Changing a nanobody against a PqqD family protein

The target is a PqqD family protein from Microcoleaceae, or possibly one domain of it: MPKFYIPKYVTTTILEDVIILMDLRKNTYYALKDSAVEFWQALEKYDSFDLAINEVSKSYNASKDVIKKDMENFVFSLLKAGLLDRRPTGI

The starting nanobody, numbered sequentially along its chain, is: QVQLQESGGGLVQAGGSLRLSCAASGNIGNIDRTGWYRQAPGKEREFVAGIYSGGSTRYADSVKGRFTISRDNAKNTVYLQMNSLKPEDTAVYYCAVLKRLPGSPKLFNIYWGQGTQVTVSS

Co-folded model of the target and the binder:
Amino acid sequence: MPKFYIPKYVTTTILEDVIILMDLRKNTYYALKDSAVEFWQALEKYDSFDLAINEVSKSYNASKDVIKKDMENFVFSLLKAGLLDRRPTGI
Amino acid sequence: QVQLQESGGGLVQAGGSLRLSCAASGNIGNIDRTGWYRQAPGKEREFVAGIYSGGSTRYADSVKGRFTISRDNAKNTVYLQMNSLKPEDTAVYYCAVLKRLPGSPKLFNIYWGQGTQVTVSS
């Protein structure tokens, strides 16, 4: 599994039931809601896609395979927007 | 792009009422949620009330029973009726719209209004 990192230029603010992400390079605001919030928070905490999937799975009755596919699609959106970075290094 | 114009703020005595309006214009398709947030001096911005595309509403505990959010689709306007106002409701009130990004199913853009001041005197 590739490792994903939240870039330093992305800031995170919690606003009730959404997370607001700001890209400091672009002055662009994004919001995450529902399972995306749980996934993002888990990714911040565990720094692991697999562990984040496990954490999100605790809140849902769906199979881990279904959740994993959904979050892979979400990760693709984050990479495309520049809100997540894919690096082979552990730093 | 979505442009938001708030109005209806002002000075009111405790126990009074105000009605805030948030008129949306521009590219207003695919709006997922319109919400009201507030920020008092020296405090972080906090959620007040929200109305979702399906019509459901949510309220912060501190305003339940006193504030009512509603929507007029013909005018693309969301309202916040604020009753039984208290001095602790004093803040700048911001309207925000969450609009779905095309091709990004869980990612939204946020558009903010400029804010309207509400001051509740004792």

All structures and outcomes here come from computer prediction, and none has been measured at the bench.

Round 1 makes the change L98I in the nanobody's CDR3 loop. The starting design cannot be placed reliably on the target, so L98 has no known partners. The change is predicted to leave the stability of the complex about the same. The variant has no dependable pose either, and the starting design remains the incumbent.

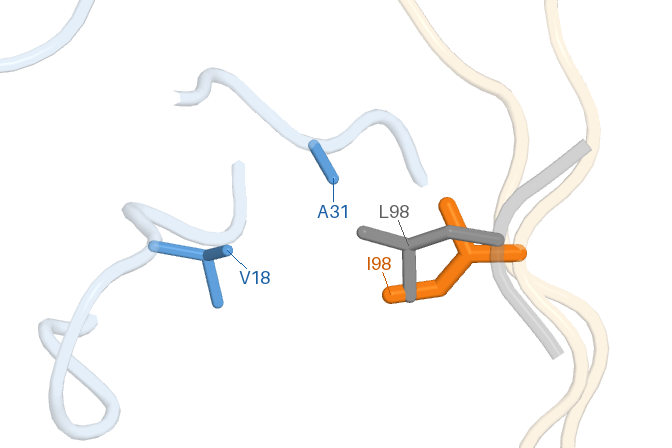
L98I is shown near target V18 and A31, with the old side chain gray, the new one orange and target residues blue, as in all the close-ups. Here and below, any dashes link polar atoms that lie close in one sampled model; the text goes by what most predictions agree on, which may be fewer bonds.

Round 2 pairs R33V in CDR1 with L107F in CDR3, and again neither old residue has contacts that can be trusted. Together they are predicted to destabilize the complex, and both are dropped. One removes a charge and the other adds an aromatic ring, but without a credible pose there is no telling which matters.

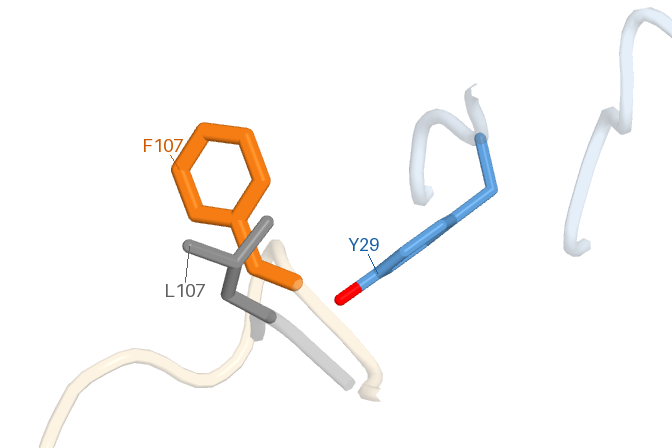
L107F is shown near target Y29, with the old binder laid onto the new pose.

Round 3 tries G103S, at a CDR3 glycine whose position against the target is unknown. Predicted stability hardly moves. The docking is still uncertain with serine, so the glycine stays.

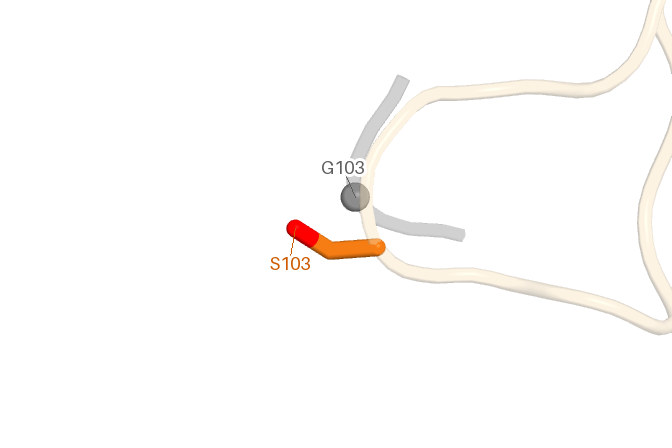
G103S is shown with no target residue close enough to draw.

Round 4 brings I110L to CDR3, where the isoleucine likewise has no established partners. This change is predicted to stabilize the complex greatly, and the variant becomes the incumbent. A confident pose appears, in which L110 lies against target I20, Y29 and Y30 and forms a backbone-to-backbone hydrogen bond with Y29. CDR3 is pairing with a target strand, much as strands pair in a sheet. Leucine branches one carbon farther from the backbone than isoleucine, which may help it settle on this hydrophobic patch, though there is no earlier pose to compare.

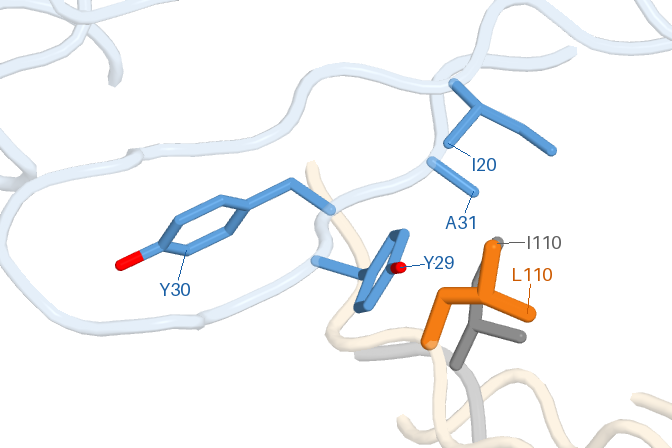
I110L is shown with target I20, Y29, Y30 and A31.

Round 5 turns to CDR2 with Y52T. The tyrosine only grazes target D17. The change is predicted to destabilize the complex and is not kept. T52 has no consistent contact, binder K106 shifts from target F39 to M71, and binder W112 leaves target L15. Threonine is probably too short to reach D17, although so light a contact does not fully explain the loss.

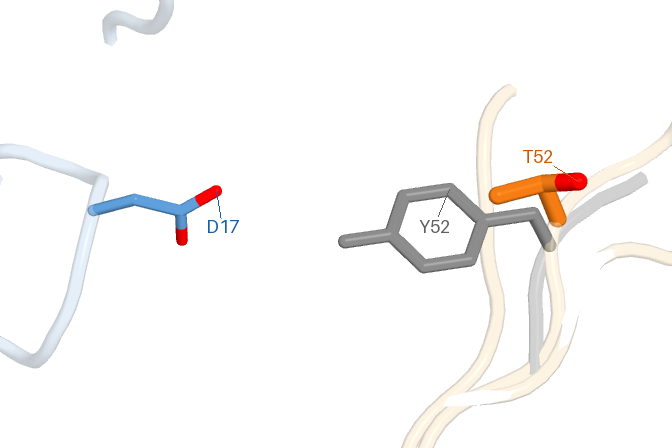
Y52T is shown with target D17.

Round 6 combines F108W and L110K in CDR3. F108 rests against target A31 and K33 and hydrogen bonds to A31 backbone to backbone, while L110 covers target I20, Y29 and Y30 and pairs with the Y29 backbone. The prediction is a severely destabilized complex, so the incumbent stands. The confident pose disappears altogether. Lysine would bring a charge to a hydrophobic patch, and tryptophan could crowd the strand pairing, so either or both may be responsible.

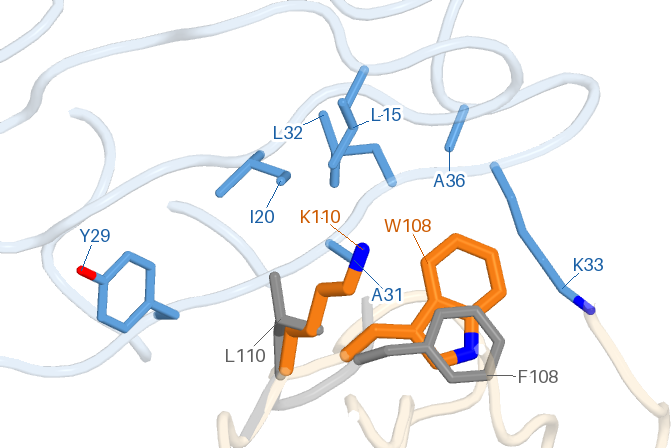
L110K and F108W are shown on the earlier design's pose, with target L15, I20, Y29, A31, L32, K33 and A36.

Round 7 makes R58H in CDR2 and K106L in CDR3. R58 forms salt bridges with target E16 and D17, and K106 hydrogen bonds to target S35 while lying along A36, F39 and F74. The pair is predicted to destabilize the complex sharply and is discarded. H58 has no lasting contact, L106 retains only F74, and binder W112 loses target L15. Histidine is shorter than arginine and mostly uncharged, and leucine's side chain cannot hydrogen bond. The likely cost is the loss of polar anchors, in unknown shares.

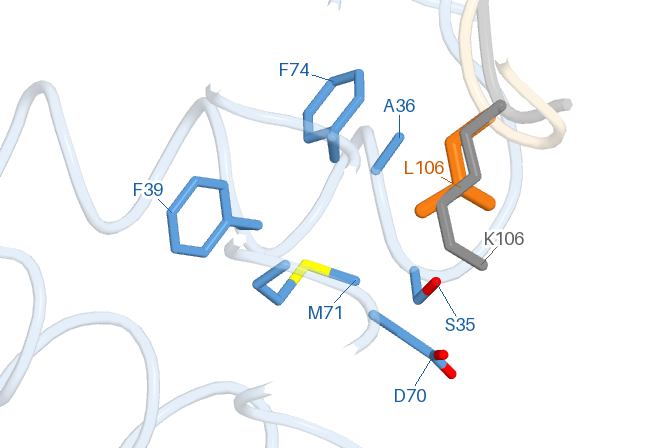
K106L is shown with target S35, A36, F39, D70, M71 and F74.

Round 8 puts methionine at two CDR3 positions, L107M and N109M. L107 nestles against target Y30, L78 and L83, whereas N109 only skims target T28, Y29 and Y30. A large destabilization is predicted, and neither change is carried forward. M107 touches target Y30, L32, F74, S77 and L78 but gives up L83, and M109 leans on Y30. The broader contact does not account for the result. Flexible methionines may cost more to hold in place or fit less snugly, but the two cannot be judged separately.

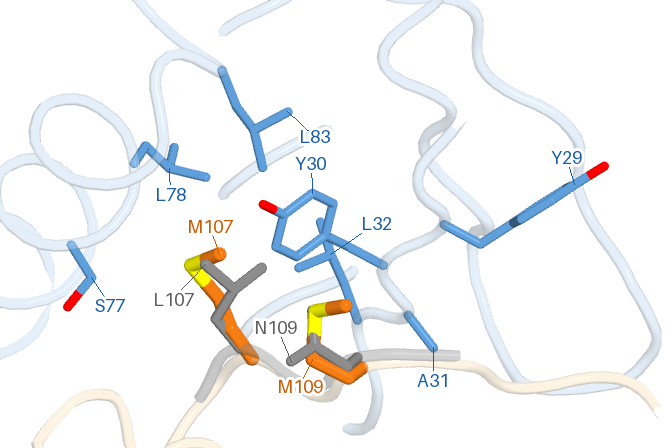
L107M and N109M are shown with target Y29, Y30, A31, L32, S77, L78 and L83.

Round 9 joins D32A in CDR1 to S104G in CDR3. Binder D32 forms a salt bridge with target K33, and S104 brushes target S77. These changes are predicted to destabilize the complex, and the incumbent is retained. A32 makes no steady contact, while G104 still brushes S77. Binder Y37, L98 and L101 pick up contacts with target D17, K33 and Y30, respectively, without making up the difference. The missing salt bridge is a plausible cause, though glycine may also loosen the loop.

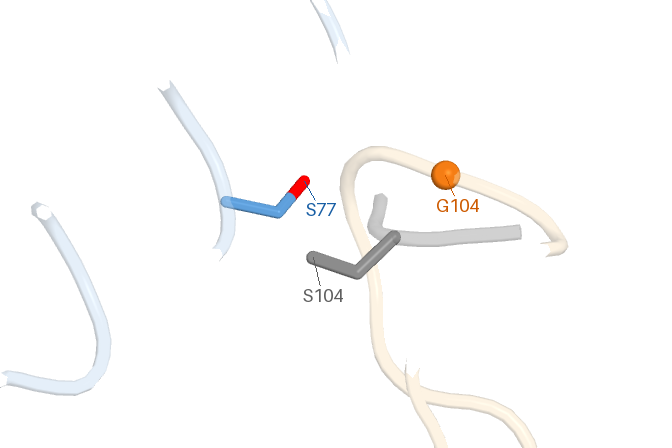
S104G is shown with target S77.

Round 10 tries K106H with N109G. K106 still hydrogen bonds to target S35 and lies along A36, F39 and F74, and N109 has only its faint contacts with target T28, Y29 and Y30. The pair is predicted to stabilize the complex, and both changes enter the incumbent. H106 sits against target A36, D70, M71 and F74 and hydrogen bonds to D70, while G109 just grazes Y29. Binder L101 now reaches target Y30, L107 reaches S77, and the P105 backbone hydrogen bonds to S77. Histidine offers a flat ring and polar nitrogens, which seems to suit this partly hydrophobic, partly acidic helical surface. Glycine may also help by letting the loop adjust.

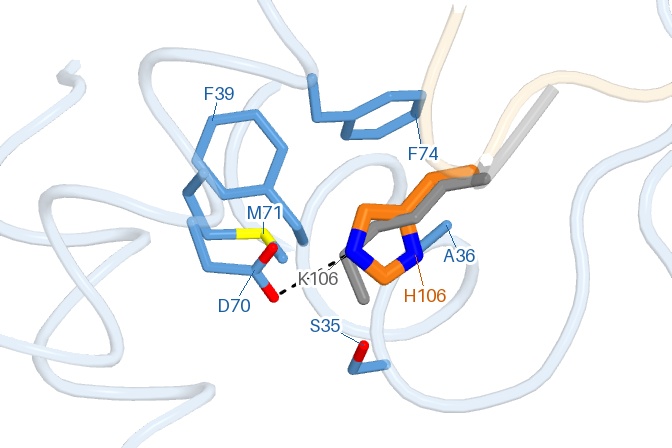
K106H is shown with target S35, A36, F39, D70, M71 and F74.

Round 11 makes H106N alone, replacing the ring that contacts target A36, D70, M71 and F74 and hydrogen bonds to D70. The complex is predicted to be strongly destabilized, so histidine stays. N106 keeps only A36 and F74, and the hydrogen bond to target S77 passes from the binder's P105 backbone to S104. Polarity alone is evidently not enough here. Asparagine probably lacks the reach and surface to engage D70 while filling the site.

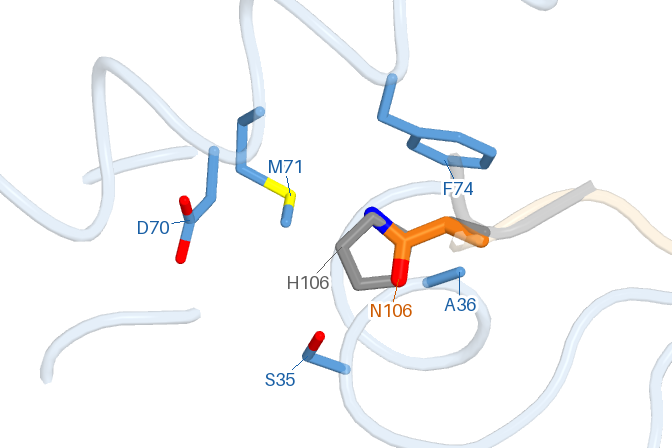
H106N is shown with target S35, A36, D70, M71 and F74.

Round 12 exchanges residue types at two CDR3 positions with L98F and F108L. L98 touches target A31, and F108 touches target A31 and K33 while pairing with the A31 backbone. The exchange is predicted to stabilize the complex, giving a new incumbent. F98 extends to target V18 as well as A31, and L108 preserves the contacts of the phenylalanine it replaces. Binder H106 loses target M71 but gains a backbone-to-backbone hydrogen bond with K33. Binder S104 meets target F74, and its backbone takes over from P105 in bonding to S77. Moving the bulk may fill space near V18 and let the loop lie closer along the strand, but neither change can claim the gain alone.

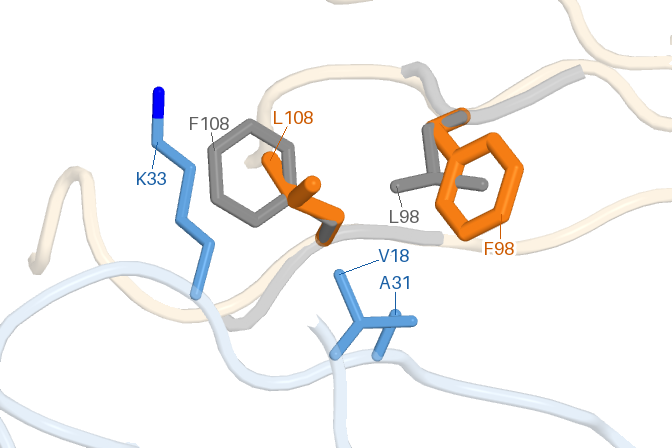
L98F and F108L are shown with target V18, A31 and K33.

Round 13 shortens a CDR3 side chain with L101V, where the leucine rests on target Y30. This is predicted to destabilize the complex and is set aside. V101 has no regular partner. Binder L107 loses target S77, and S104 loses F74 and its backbone bond to S77, though it makes a different hydrogen bond to that serine. Leucine's extra length probably lets it reach Y30 and brace the loop.

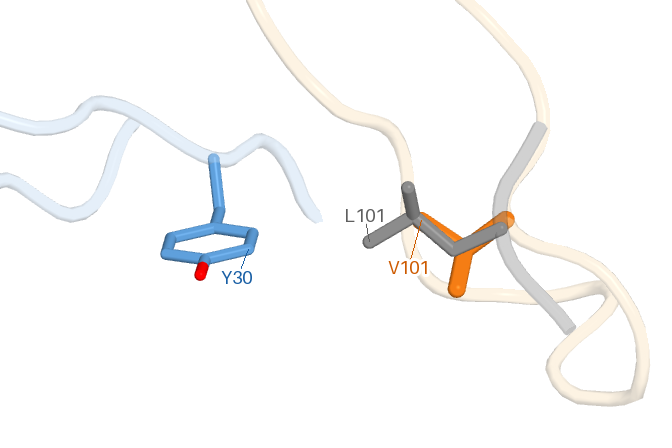
L101V is shown with target Y30.

Round 14 makes N30E in CDR1 and G109Y in CDR3. Binder N30 has no steady partner, and G109 just grazes target Y29. Little change in stability is predicted, and the incumbent holds. E30 also stays clear of the target. Y109 settles against target Y30, but binder L101 loses that same residue, and S104 rearranges as in round 13. The tyrosine appears to trade one contact for another, and its tolerance suggests that position 109 need not be glycine.

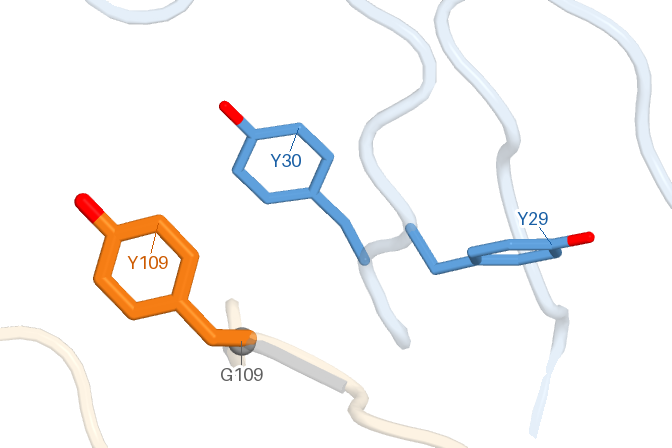
G109Y is shown with target Y29 and Y30.

Round 15 reverses a CDR1 charge with R33E. Binder R33 forms a salt bridge with target D17 but also sits near the positive charge of target K33. The reversal is predicted neither to stabilize nor to destabilize the complex appreciably, and arginine is kept. E33 bridges to target K33 instead. Binder Y37 and F47 gain contact with target D17, Y52 loses its hydrogen bond to D17, and S104 loses F74 and its backbone bond to S77. With opposite target charges nearby, either sign can find a partner, and the gains and losses seem to cancel.

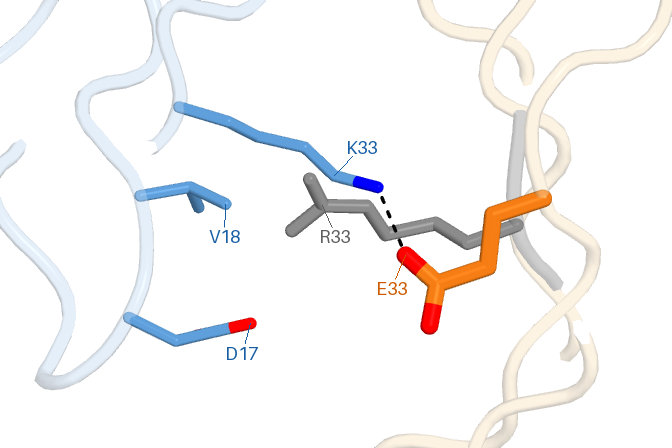
R33E is shown with target D17, V18 and K33.

Round 16 combines Y52D and L110I. In the incumbent, Y52 hydrogen bonds to target D17, and L110 covers target I20, Y29 and Y30 while pairing with the Y29 backbone. The prediction is a destabilized complex, and both changes are dropped. D52 has no steady contact, whereas I110 keeps leucine's contacts and adds target A31. Binder S104 loses its backbone bond to target S77, and L107 loses L83. A short acid near D17 is a plausible liability, in keeping with round 5, but isoleucine may contribute too. It does support a pose in this background, so the advantage of leucine in round 4 may depend on the rest of the loop.

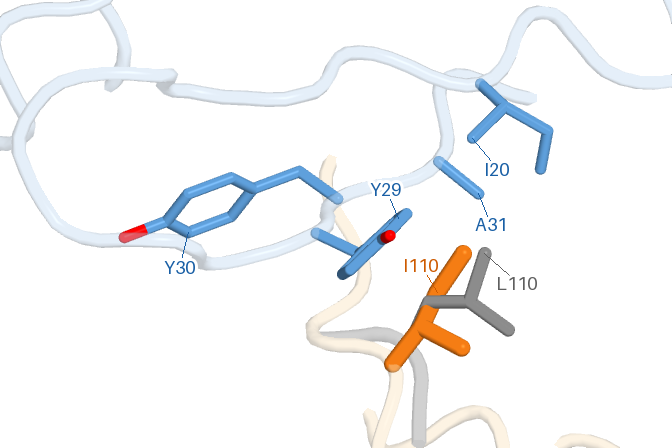
L110I is shown with target I20, Y29, Y30 and A31.

Round 17 tries L107I, at a leucine surrounded by target Y30, F74, S77, L78 and L83. The change is predicted to destabilize the complex, so leucine remains. I107 gains target L32 but loses Y30 and L83. Binder H106 loses its hydrogen bond to target D70, and S104 loses F74 and its backbone bond to S77. The two side chains are equal in size, so shape is the likely cause, with branching next to the backbone disturbing both the pocket and neighboring residues.

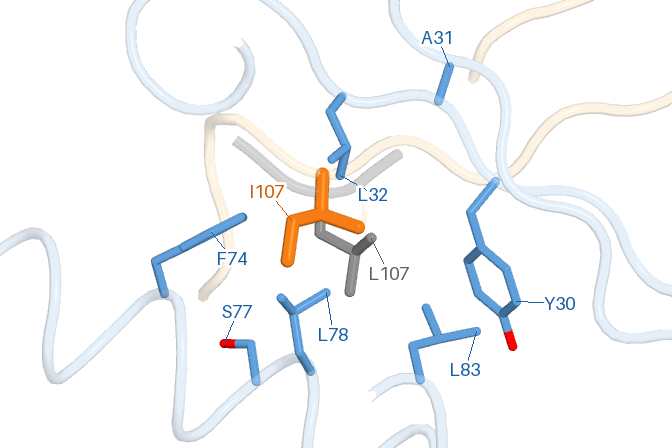
L107I is shown with target Y30, A31, L32, F74, S77, L78 and L83.

The best design overall comes from round 12 and carries L98F, K106H, F108L, N109G and I110L. It has a confident pose and is predicted to form a far more stable complex than the starting nanobody.

Its sequence is: QVQLQESGGGLVQAGGSLRLSCAASGNIGNIDRTGWYRQAPGKEREFVAGIYSGGSTRYADSVKGRFTISRDNAKNTVYLQMNSLKPEDTAVYYCAVFKRLPGSPHLLGLYWGQGTQVTVSS

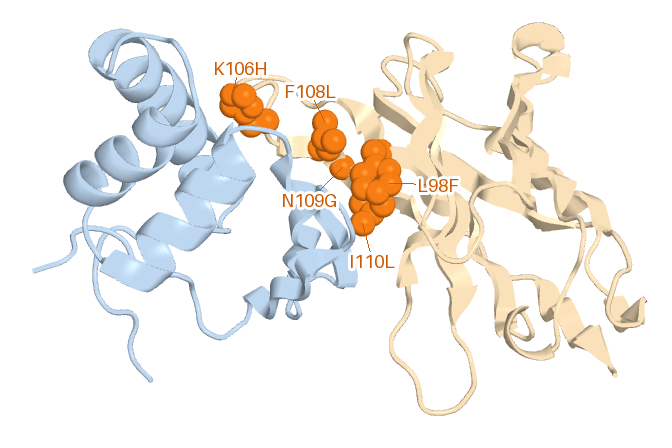
The whole final complex is shown with the target pale blue, the binder pale orange and side chains that differ from the start as orange spheres.

The predictions favor a binder whose CDR3 runs along the target's strand, with the backbones of binder positions 106, 108 and 110 bonding to target K33, A31 and Y29. They favor leucine at 110 against target I20, Y29 and Y30, leucine at 107 in the pocket between Y30 and the F74 to L83 region, and a side chain of leucine's reach at 101 for Y30. Histidine is preferred at 106, where it can both lie against the helices and hydrogen bond to target D70. Phenylalanine at 98 with leucine at 108 is favored as a pair, over target V18, A31 and K33.

Around this core, the predictions favor keeping binder Y52 and R58 facing the target's acidic E16 and D17, and binder D32 facing target K33, though the evidence for R58 and D32 comes from paired changes. Binder positions 30, 33 and 109 look more forgiving. The things to avoid are shorter side chains at 52, 101 and 106, isoleucine at 107 and, less certainly, methionine at 107, a charge at 110 or extra bulk at 108. On this target, a well-shaped side chain that leaves the loop's other contacts intact is expected to do more than one that simply touches more residues.